The target is dihydroneopterin triphosphate pyrophosphatase from Bacillaceae.

Target sequence: MLKYTICFIKLNDEILMLNRQNPPNMGHWNGVGGKIDSGETPKECVIREVKEETGIELYENQAIYKGVTTWLSDGIRHGGMYVFLAELDKNPGLNTPVKMDEGIFDWKFVDWLLDEQNLGSGQLIPRYLPDILMDQQCYEHHFQINDKQVVSYERSVLEHANV

Starting nanobody, numbered sequentially along the chain: QVQLVESGGGLVQAGDSLRLACAASGITFSKYDMGWFRQAPGKEREYIARIFRNGKYAYYADSVKGRYTISRDNAKNTAYLQMNSLKPEDTANYYCAATTTYSIKNTEELYDYWGQGTQVTVSS

Predicted complex (target, then binder):
């Protein structure tokens, strides 16, 4: 059972990104998300966290489950998160960049996020985000991390996703 | 004006391979994802494959996974569809299409530009 969610909120060719003020991922652009509360589904967590952090109200059918990212750090620390995509039809009135409690929010072009020369989103997001944006199939995106560097990436199909 | 021109269609036997090409002009090709669709007689046009604008990510409909490979050459402004192990049910008019939009929905409405199509006929 994974403890976290991440949601990529997309408006046209831009994704709302958060540059976090605190660890983990401090100083990198990441999706909106957080820890799943007791008794909460991953989708309920996404809707709650998006509203709390951005003020954007998502309906359940707007938050599309896209699989999971998982990692094994230094051979001993396991982690992972449920991944969601939310596509918006129009700007919800969120003018960016804007500083809030969690860090700085900014609408970032997908082309910038996927540029292999751009390390602003860390090492994980550029590897799996194309699948999130363009494939209906849900995957597990598994990373092995040694000394803060991704040393392997493996993608597998999730045929019986229960989210 | 924008043109997408498919070529490479024809009549082949079941089990054969065929390679389609889609030559693009009038767009900045490297800024577009390219897709392939097909339309069998009496059926709606169906999505079969899509390749990301940098050529590194490709996606396929279940009906063609493992048999078809989409690729592109941005220096030649051309997308390709390699079709292996062809079956009679693959008989269709094949269309290439171009889009700048990111979406998990691979419907016709996503694509801005379309070719005229090339016929592939697979005999049993």
């Amino acid at each position: 059972m994974l403890k976290y969610t991440i949601c990529f909120i997309k408006l046209n060719d831009e994704i709302l990104m958060l540059n976090r003020q605190n660890p983990p991922n401090m100083g990198h652009w990441n999706g909106v998300g957080g820890k799943i509360d007791s008794g909460e589904t991953p989708k309920e967590c996404v809707i709650r966290e998006v509203k709390e952090e951005t003020g954007i109200e998502l309906y359940e059918n707007q938050a599309i489950y896209k699989g999971v990212t998982t990692w094994l750090s230094d051979g001993i620390r396991h982690g992972g998160m449920y991944v969601f995509l939310a596509e918006l039809d129009k700007n919800p009135g969120l003018n960016t960049p804007v500083k809030m409690d969690e860090g700085i929010f900014d609408w970032k072009f997908v082309d910038w996020l996927l540029d292999e020369q751009n390390l602003g989103s860390g090492q994980l997001i550029p590897r799996y985000l194309p699948d999130i944006l363009m494939d209906q199939q849900c995957y597990e995106h598994h990373f092995q991390i040694n000394d803060k560097q991704v040393v392997s990436y493996e993608r597998s199909v999730l045929e019986h996703a229960n989210v | 004006q924008v043109q997408l021109v498919e070529s490479g269609g024809g009549l082949v036997q079941a089990g054969d391979s065929l390679r389609l090409a889609c030559a693009a002009s009038g767009i900045t090709f490297s800024k577009y994802d390219m897709g392939w669709f097909r339309q069998a007689p009496g059926k709606e046009r169906e999505y079969i494959a899509r390749i990301f604008r940098n050529g590194k990510y490709a996606y396929y409909a279940d009906s063609v996974k493992g048999r078809y490979t989409i690729s592109r050459d941005n220096a030649k402004n051309t997308a390709y569809l390699q079709m292996n192990s062809l079956k009679p049910e693959d008989t269709a008019n094949y269309y290439c299409a171009a889009t700048t939009t990111y979406s998990i929905k691979n419907t016709e409405e996503l694509y801005d530009y379309w070719g005229q199509g090339t016929q592939v006929t697979v005999s049993s």

All structures and outcomes described here were computed, and none was measured by experiment.

## Mutant 1: R53H/Y102V

In the starting nanobody, R53 in CDR2 formed a salt bridge with target D111. Y102 in CDR3 hydrogen-bonded to the same aspartate, packed against target D13, V110, L133 and M134, and made a backbone hydrogen bond to target K10. With both replaced, the mutant was about as good a predicted binder, and the starting design remained the incumbent, the best design so far.

H53 reached D111 with a hydrogen bond, while V102 kept the backbone bond and packed on K10, L133 and M134. Elsewhere, binder Y57 gained contact with M134, binder S103 bonded to target E87, and binder I104 lost target D135. The retained and added contacts may have made up for the missing salt bridge and aromatic ring.

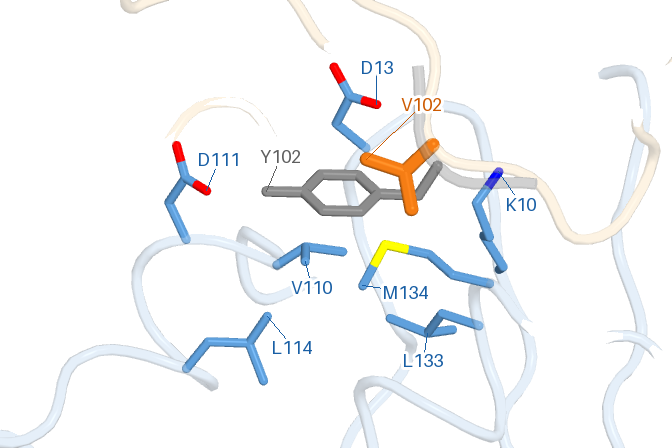
Y102V near target K10, D111, L133 and M134, with the old side chain in gray, the new one in orange and target residues in blue. In every panel, a dashed line is a polar contact in that particular model; some don't hold up in repeat predictions, and the text doesn't count them.

## Mutant 2: F52M/S103T

Binder F52 in CDR2 rested on L114 and M134, both helical residues of the target, and S103 in CDR3 shared a main-chain hydrogen bond with target L133. Predicted binding was essentially unchanged, so neither substitution was kept.

M52 stayed on M134 and exchanged L114 for target P130, suggesting that a flexible hydrophobic chain could stand in for the ring. T103 only grazed L133 and M134, so the main-chain bond at this position appeared dispensable.

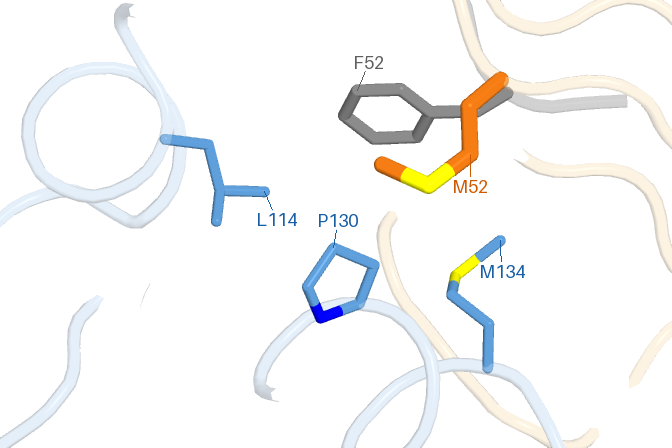
F52M beside target L114, P130 and M134.

## Mutant 3: R50L/Y57W

Both substitutions fell in CDR2, where R50 had packed against target M134 and Y57 against target P130. The result was a far poorer predicted binder and was set aside.

The complex could not be modelled reliably, leaving no new contacts to interpret. Leucine lacks the reach and charge of arginine, and tryptophan needs more room than tyrosine, but this pair alone could not show which mattered.

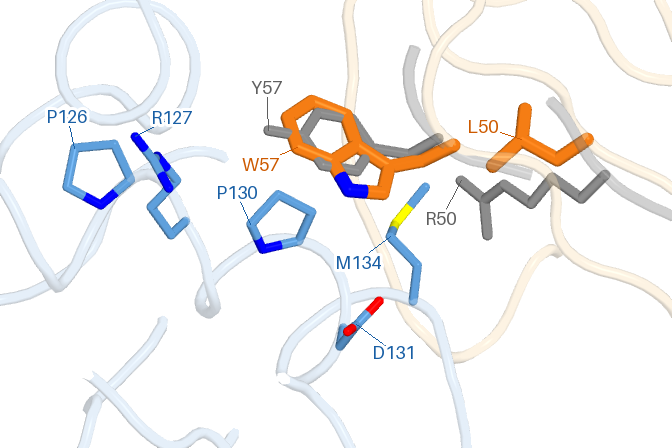
R50L and Y57W with target R127, P130, D131 and M134.

## Mutant 4: S103P/I104V

These CDR3 neighbors both made main-chain hydrogen bonds with target L133, and I104 also packed on target L133, M134 and D135. Changing them together gave a much poorer predicted binder, and the incumbent stood.

No dependable binding geometry emerged. Proline has no amide hydrogen and restricts the backbone, so it may have distorted the stretch of loop that met L133. Valine merely shortened its side chain by one carbon, although the two effects were not separated.

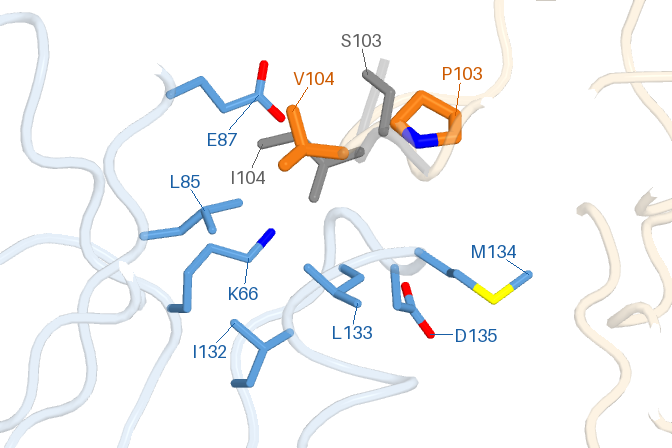
S103P and I104V near target K66, L133, M134 and D135.

## Mutant 5: Y59Q/I104Y

Binder Y59 in CDR2 hydrogen-bonded to the backbone of target P130 and D131 and to the D131 side chain, while packing on D131, M134 and D135. Binder I104 lay against L133, M134 and D135. This mutant, too, was a far poorer predicted binder and was dropped.

Its position on the target was uncertain. Glutamine can form hydrogen bonds but probably could not reproduce the combined reach and flat packing surface of tyrosine. A large ring at 104 may also have crowded the end of the target helix.

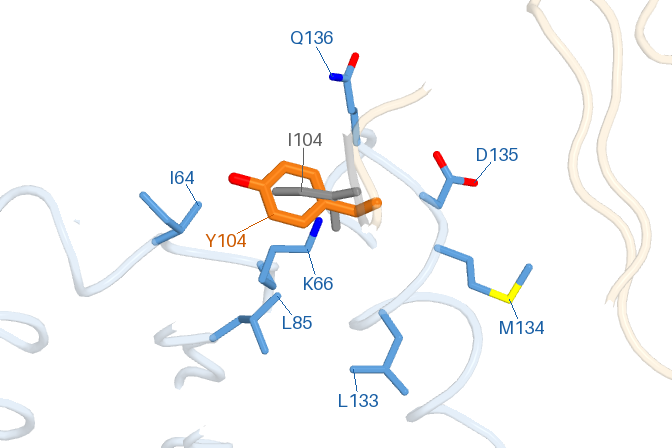
I104Y among target K66, L133, M134, D135 and Q136.

## Mutant 6: Y57W/T100R

Binder Y57 packed on target P130, whereas T100 in CDR3 only brushed target D13. The pair produced a better predicted binder, which became the incumbent.

W57 kept P130 and extended to target R127, while R100 remained at the fringe near D13. The broader indole surface is a plausible source of the gain, though the added positive charge near an acidic residue may have contributed. Since tryptophan was accommodated here, R50L became the likelier cause of the loss in mutant 3.

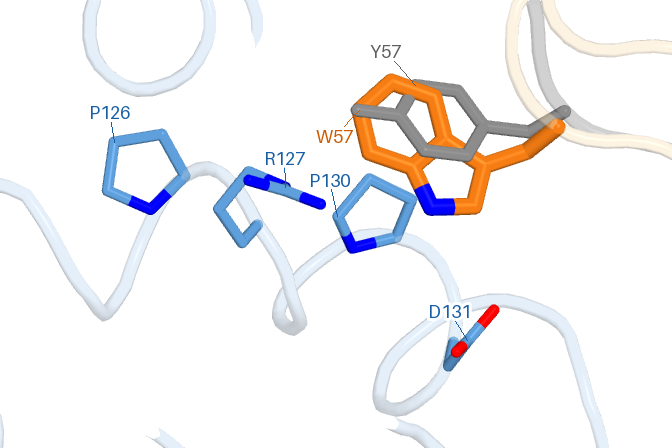
Y57W alongside target P126, R127, P130 and D131.

## Mutant 7: Y59Q/I104V

In the new incumbent, Y59 still held its hydrogen bonds to target P130 and D131, and I104 packed along target L133 through Q136. Substituting both made the nanobody a much poorer predicted binder, and neither change was carried forward.

The model did not settle on a credible complex. Y59Q had now appeared in large losses with different partners at 104, which cast suspicion on removal of the tyrosine, although valine had yet to be cleared.

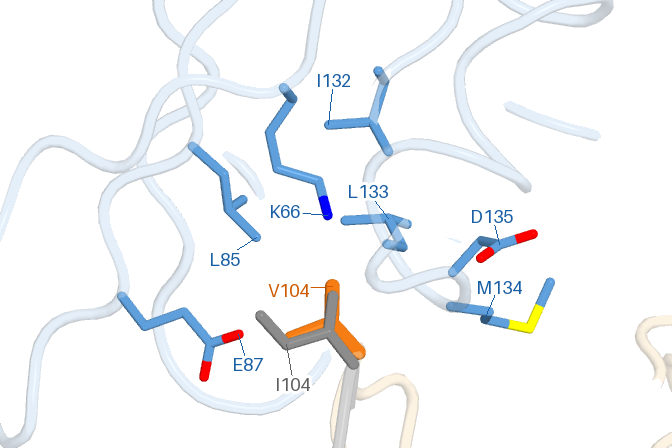
I104V near target I132, L133, M134 and D135.

## Mutant 8: D33S/Y59N

Binder D33 in CDR1 made only glancing contact with target M134, while Y59 engaged target P130, D131, M134 and D135. A far poorer predicted binder resulted, leaving mutant 6 in place.

Again there was no trustworthy complex to inspect. Asparagine is shorter than glutamine and seems even less able to span the distance covered by tyrosine. That reading fit the earlier substitutions at 59, but a contribution from D33S could not be excluded.

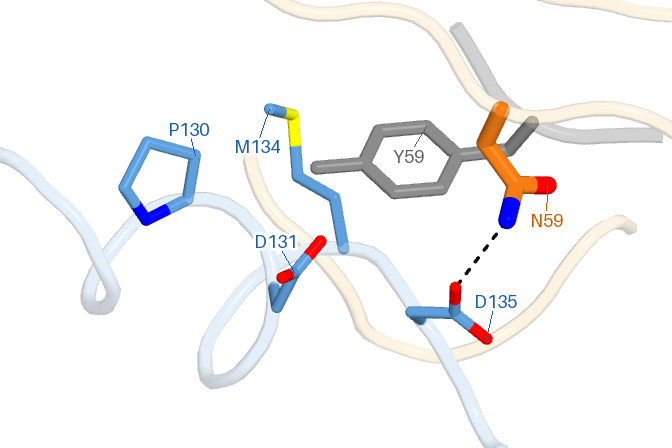
Y59N with target P130, D131, M134 and D135.

## Mutant 9: Y102G/S103N

Binder Y102 covered target V110, L133 and M134, touched D13, and hydrogen-bonded to K10 and D111. Next to it, S103 bonded to the L133 backbone. The mutant was rejected as a much poorer predicted binder.

Its binding mode was unresolved. Valine at 102 had preserved some hydrophobic packing in mutant 1, whereas glycine offers none and loosens the loop. Asparagine may also have been too large for position 103.

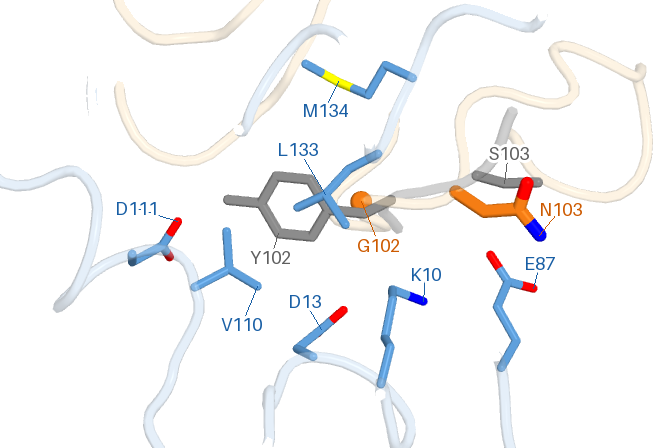
Y102G and S103N, superimposed on the earlier design's pose, with target K10, V110, D111, L133 and M134.

## Mutant 10: R50H/S103K

Binder R50 lay on target M134, and S103 met the backbone of target L133. Replacing them yielded a far poorer predicted binder, so the incumbent was retained.

The nanobody could not be placed with confidence. Histidine may have been too short to take over from arginine, and lysine would have brought a long, positive chain near target K10. Either could account for the loss.

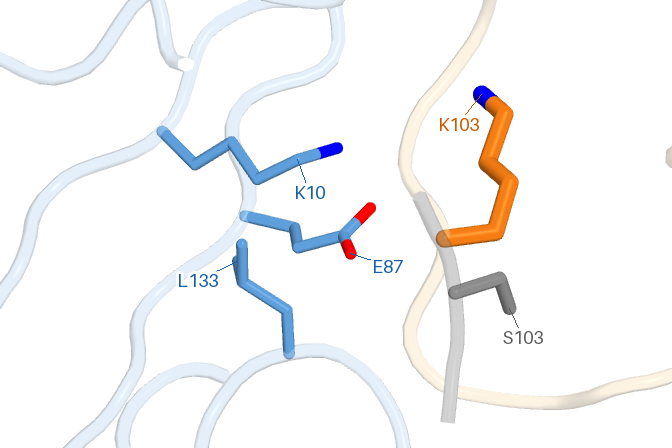
S103K near target K10, E87 and L133.

## Mutant 11: R50P/S103D

The same binder positions changed again, R50 on target M134 and S103 against target L133. This combination was also a much poorer predicted binder and was discarded.

No reliable contacts were available. Proline could have disrupted the nanobody strand carrying position 50, and aspartate may have been unwelcome beside the acidic target residue E87. Every replacement of R50 had accompanied a large loss, though always with a second substitution.

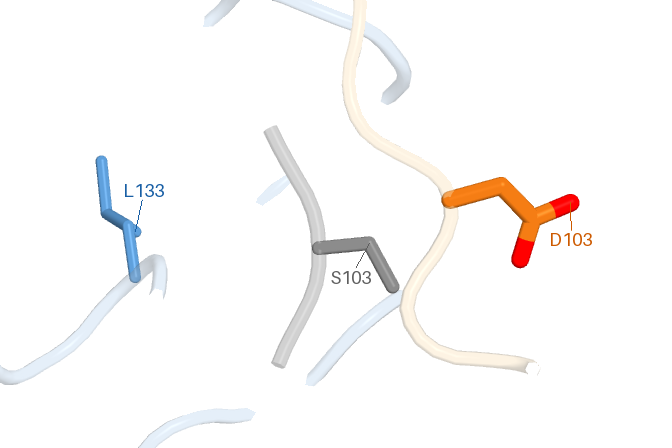
S103D, overlaid on the earlier design's pose, beside target L133.

## Mutant 12: D33N/I104V

Binder D33 scarcely reached target M134. I104 bonded to the backbone of target L133 and packed from there through Q136. The mutant proved a better predicted binder and replaced the incumbent.

N33 now packed on M134, and V104 kept the backbone bond and all the packing except that on Q136. Other binder residues shifted: R50 and R53 gained hydrogen bonds to the backbones of target M134 and D111, respectively, R100 formed a salt bridge with D111, and Y102 left D13. Removing a negative charge beside M134 or trimming position 104 may have allowed closer seating. Valine's acceptability here pointed to S103P and Y59Q as the likely liabilities in mutants 4 and 7.

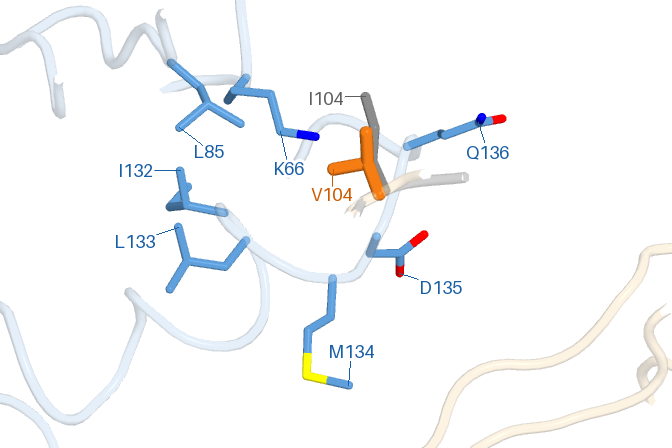
I104V with target L133, M134, D135 and Q136.

## Mutant 13: F52L/T101E

Binder F52 now packed only on target L114, and T101 in CDR3 made marginal contact with target D13. Together the substitutions gave a better predicted binder, and both were carried forward.

L52 packed on target M134, while E101 stayed peripheral, near target K10 and N12. Binder R53 gained packing on D111 but lost its bond to that residue's backbone. The contact of N33 with M134 and the R100 salt bridge also disappeared. Leucine may have fitted M134 better, or glutamate may have been attracted to K10, but this mixed exchange of contacts did not clearly explain the gain.

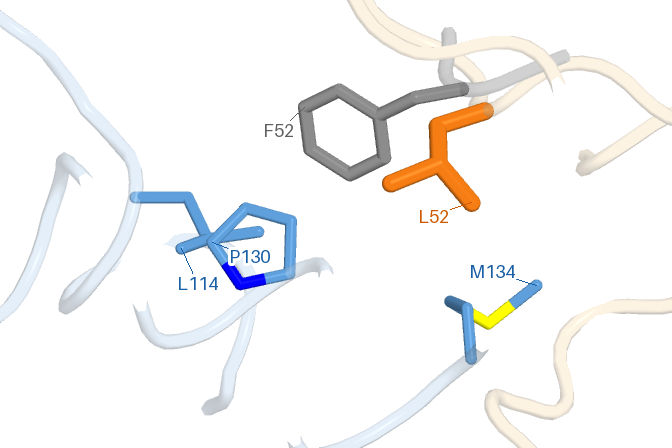
F52L beside target L114, P130 and M134.

## Mutant 14: S103F/V104L

By now binder S103 only skimmed target L133 and M134, while V104 bonded to the L133 backbone and packed on M134, D135 and Q136. Enlarging both made a far poorer predicted binder, and mutant 13 remained the incumbent.

The predicted complex was too uncertain to read. Phenylalanine may have pushed the loop away from the helix, consistent with only serine and threonine having been tolerated at 103. The different branching of leucine could have added to the strain.

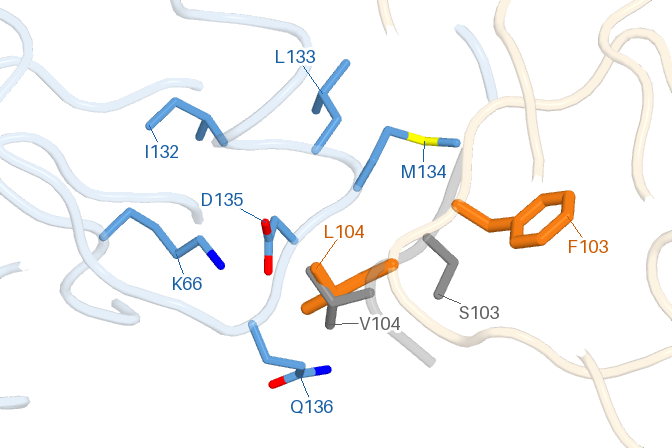
S103F and V104L near target K66, L133, M134 and Q136.

## Mutant 15: R53I/V104A

Binder R53 packed against target D111 and formed a salt bridge with it, and V104 lay on target M134, D135 and Q136. The mutant was neither a better nor a poorer predicted binder to any clear degree, and it was not adopted.

I53 still packed on D111 without the salt bridge. A104 lost Q136 but kept M134, D135 and the main-chain bond to L133. This suggested that backbone placement at 104 mattered more than side-chain bulk and, like mutant 1, that the charge at 53 was optional.

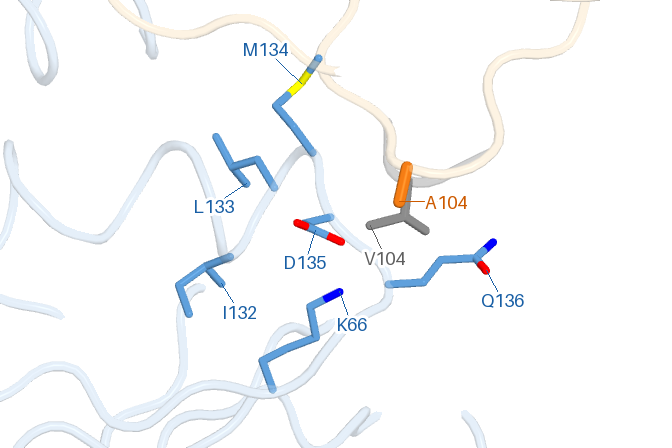
V104A near target L133, M134, D135 and Q136.

## The overall design and its target

The best design was mutant 13, carrying D33N/F52L/Y57W/T100R/T101E/I104V. It was a far better predicted binder than the starting nanobody, with a confidently modelled interface.

Final sequence: QVQLVESGGGLVQAGDSLRLACAASGITFSKYNMGWFRQAPGKEREYIARILRNGKWAYYADSVKGRYTISRDNAKNTAYLQMNSLKPEDTANYYCAATREYSVKNTEELYDYWGQGTQVTVSS

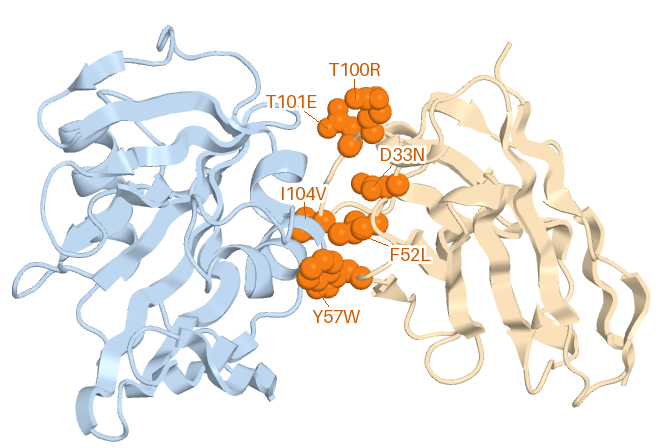
The whole final complex, with the target in pale blue, the binder in pale orange and side chains that differ from the start as orange spheres.

The predictions favored a binder built around the target helix from P130 to M134, with R50, L52, Y59, Y102 and V104 converging on M134. They favored keeping arginine at 50, which bonded to the M134 backbone, and tyrosine at 59, which bonded to P130 and D131. Position 57 suited a broad aromatic over P130, and position 52 a hydrophobic side chain. Position 102 appeared to need hydrophobic bulk, with its backbone bonded to target K10, and position 104 a compact aliphatic residue that preserved the main-chain bond to L133.

At the edges, binder R53 and K56 paired with target D111 and E116, although R53 was replaceable and K56 was never varied. N33, R100 and E101 came with gains but had no firm contacts in the final model. Because substitutions always came in pairs, these preferences are inferences. The predictions argued against replacing R50 or Y59, against glycine at 102, against proline, charge or anything larger than threonine at 103, and, more tentatively, against leucine or tyrosine at 104.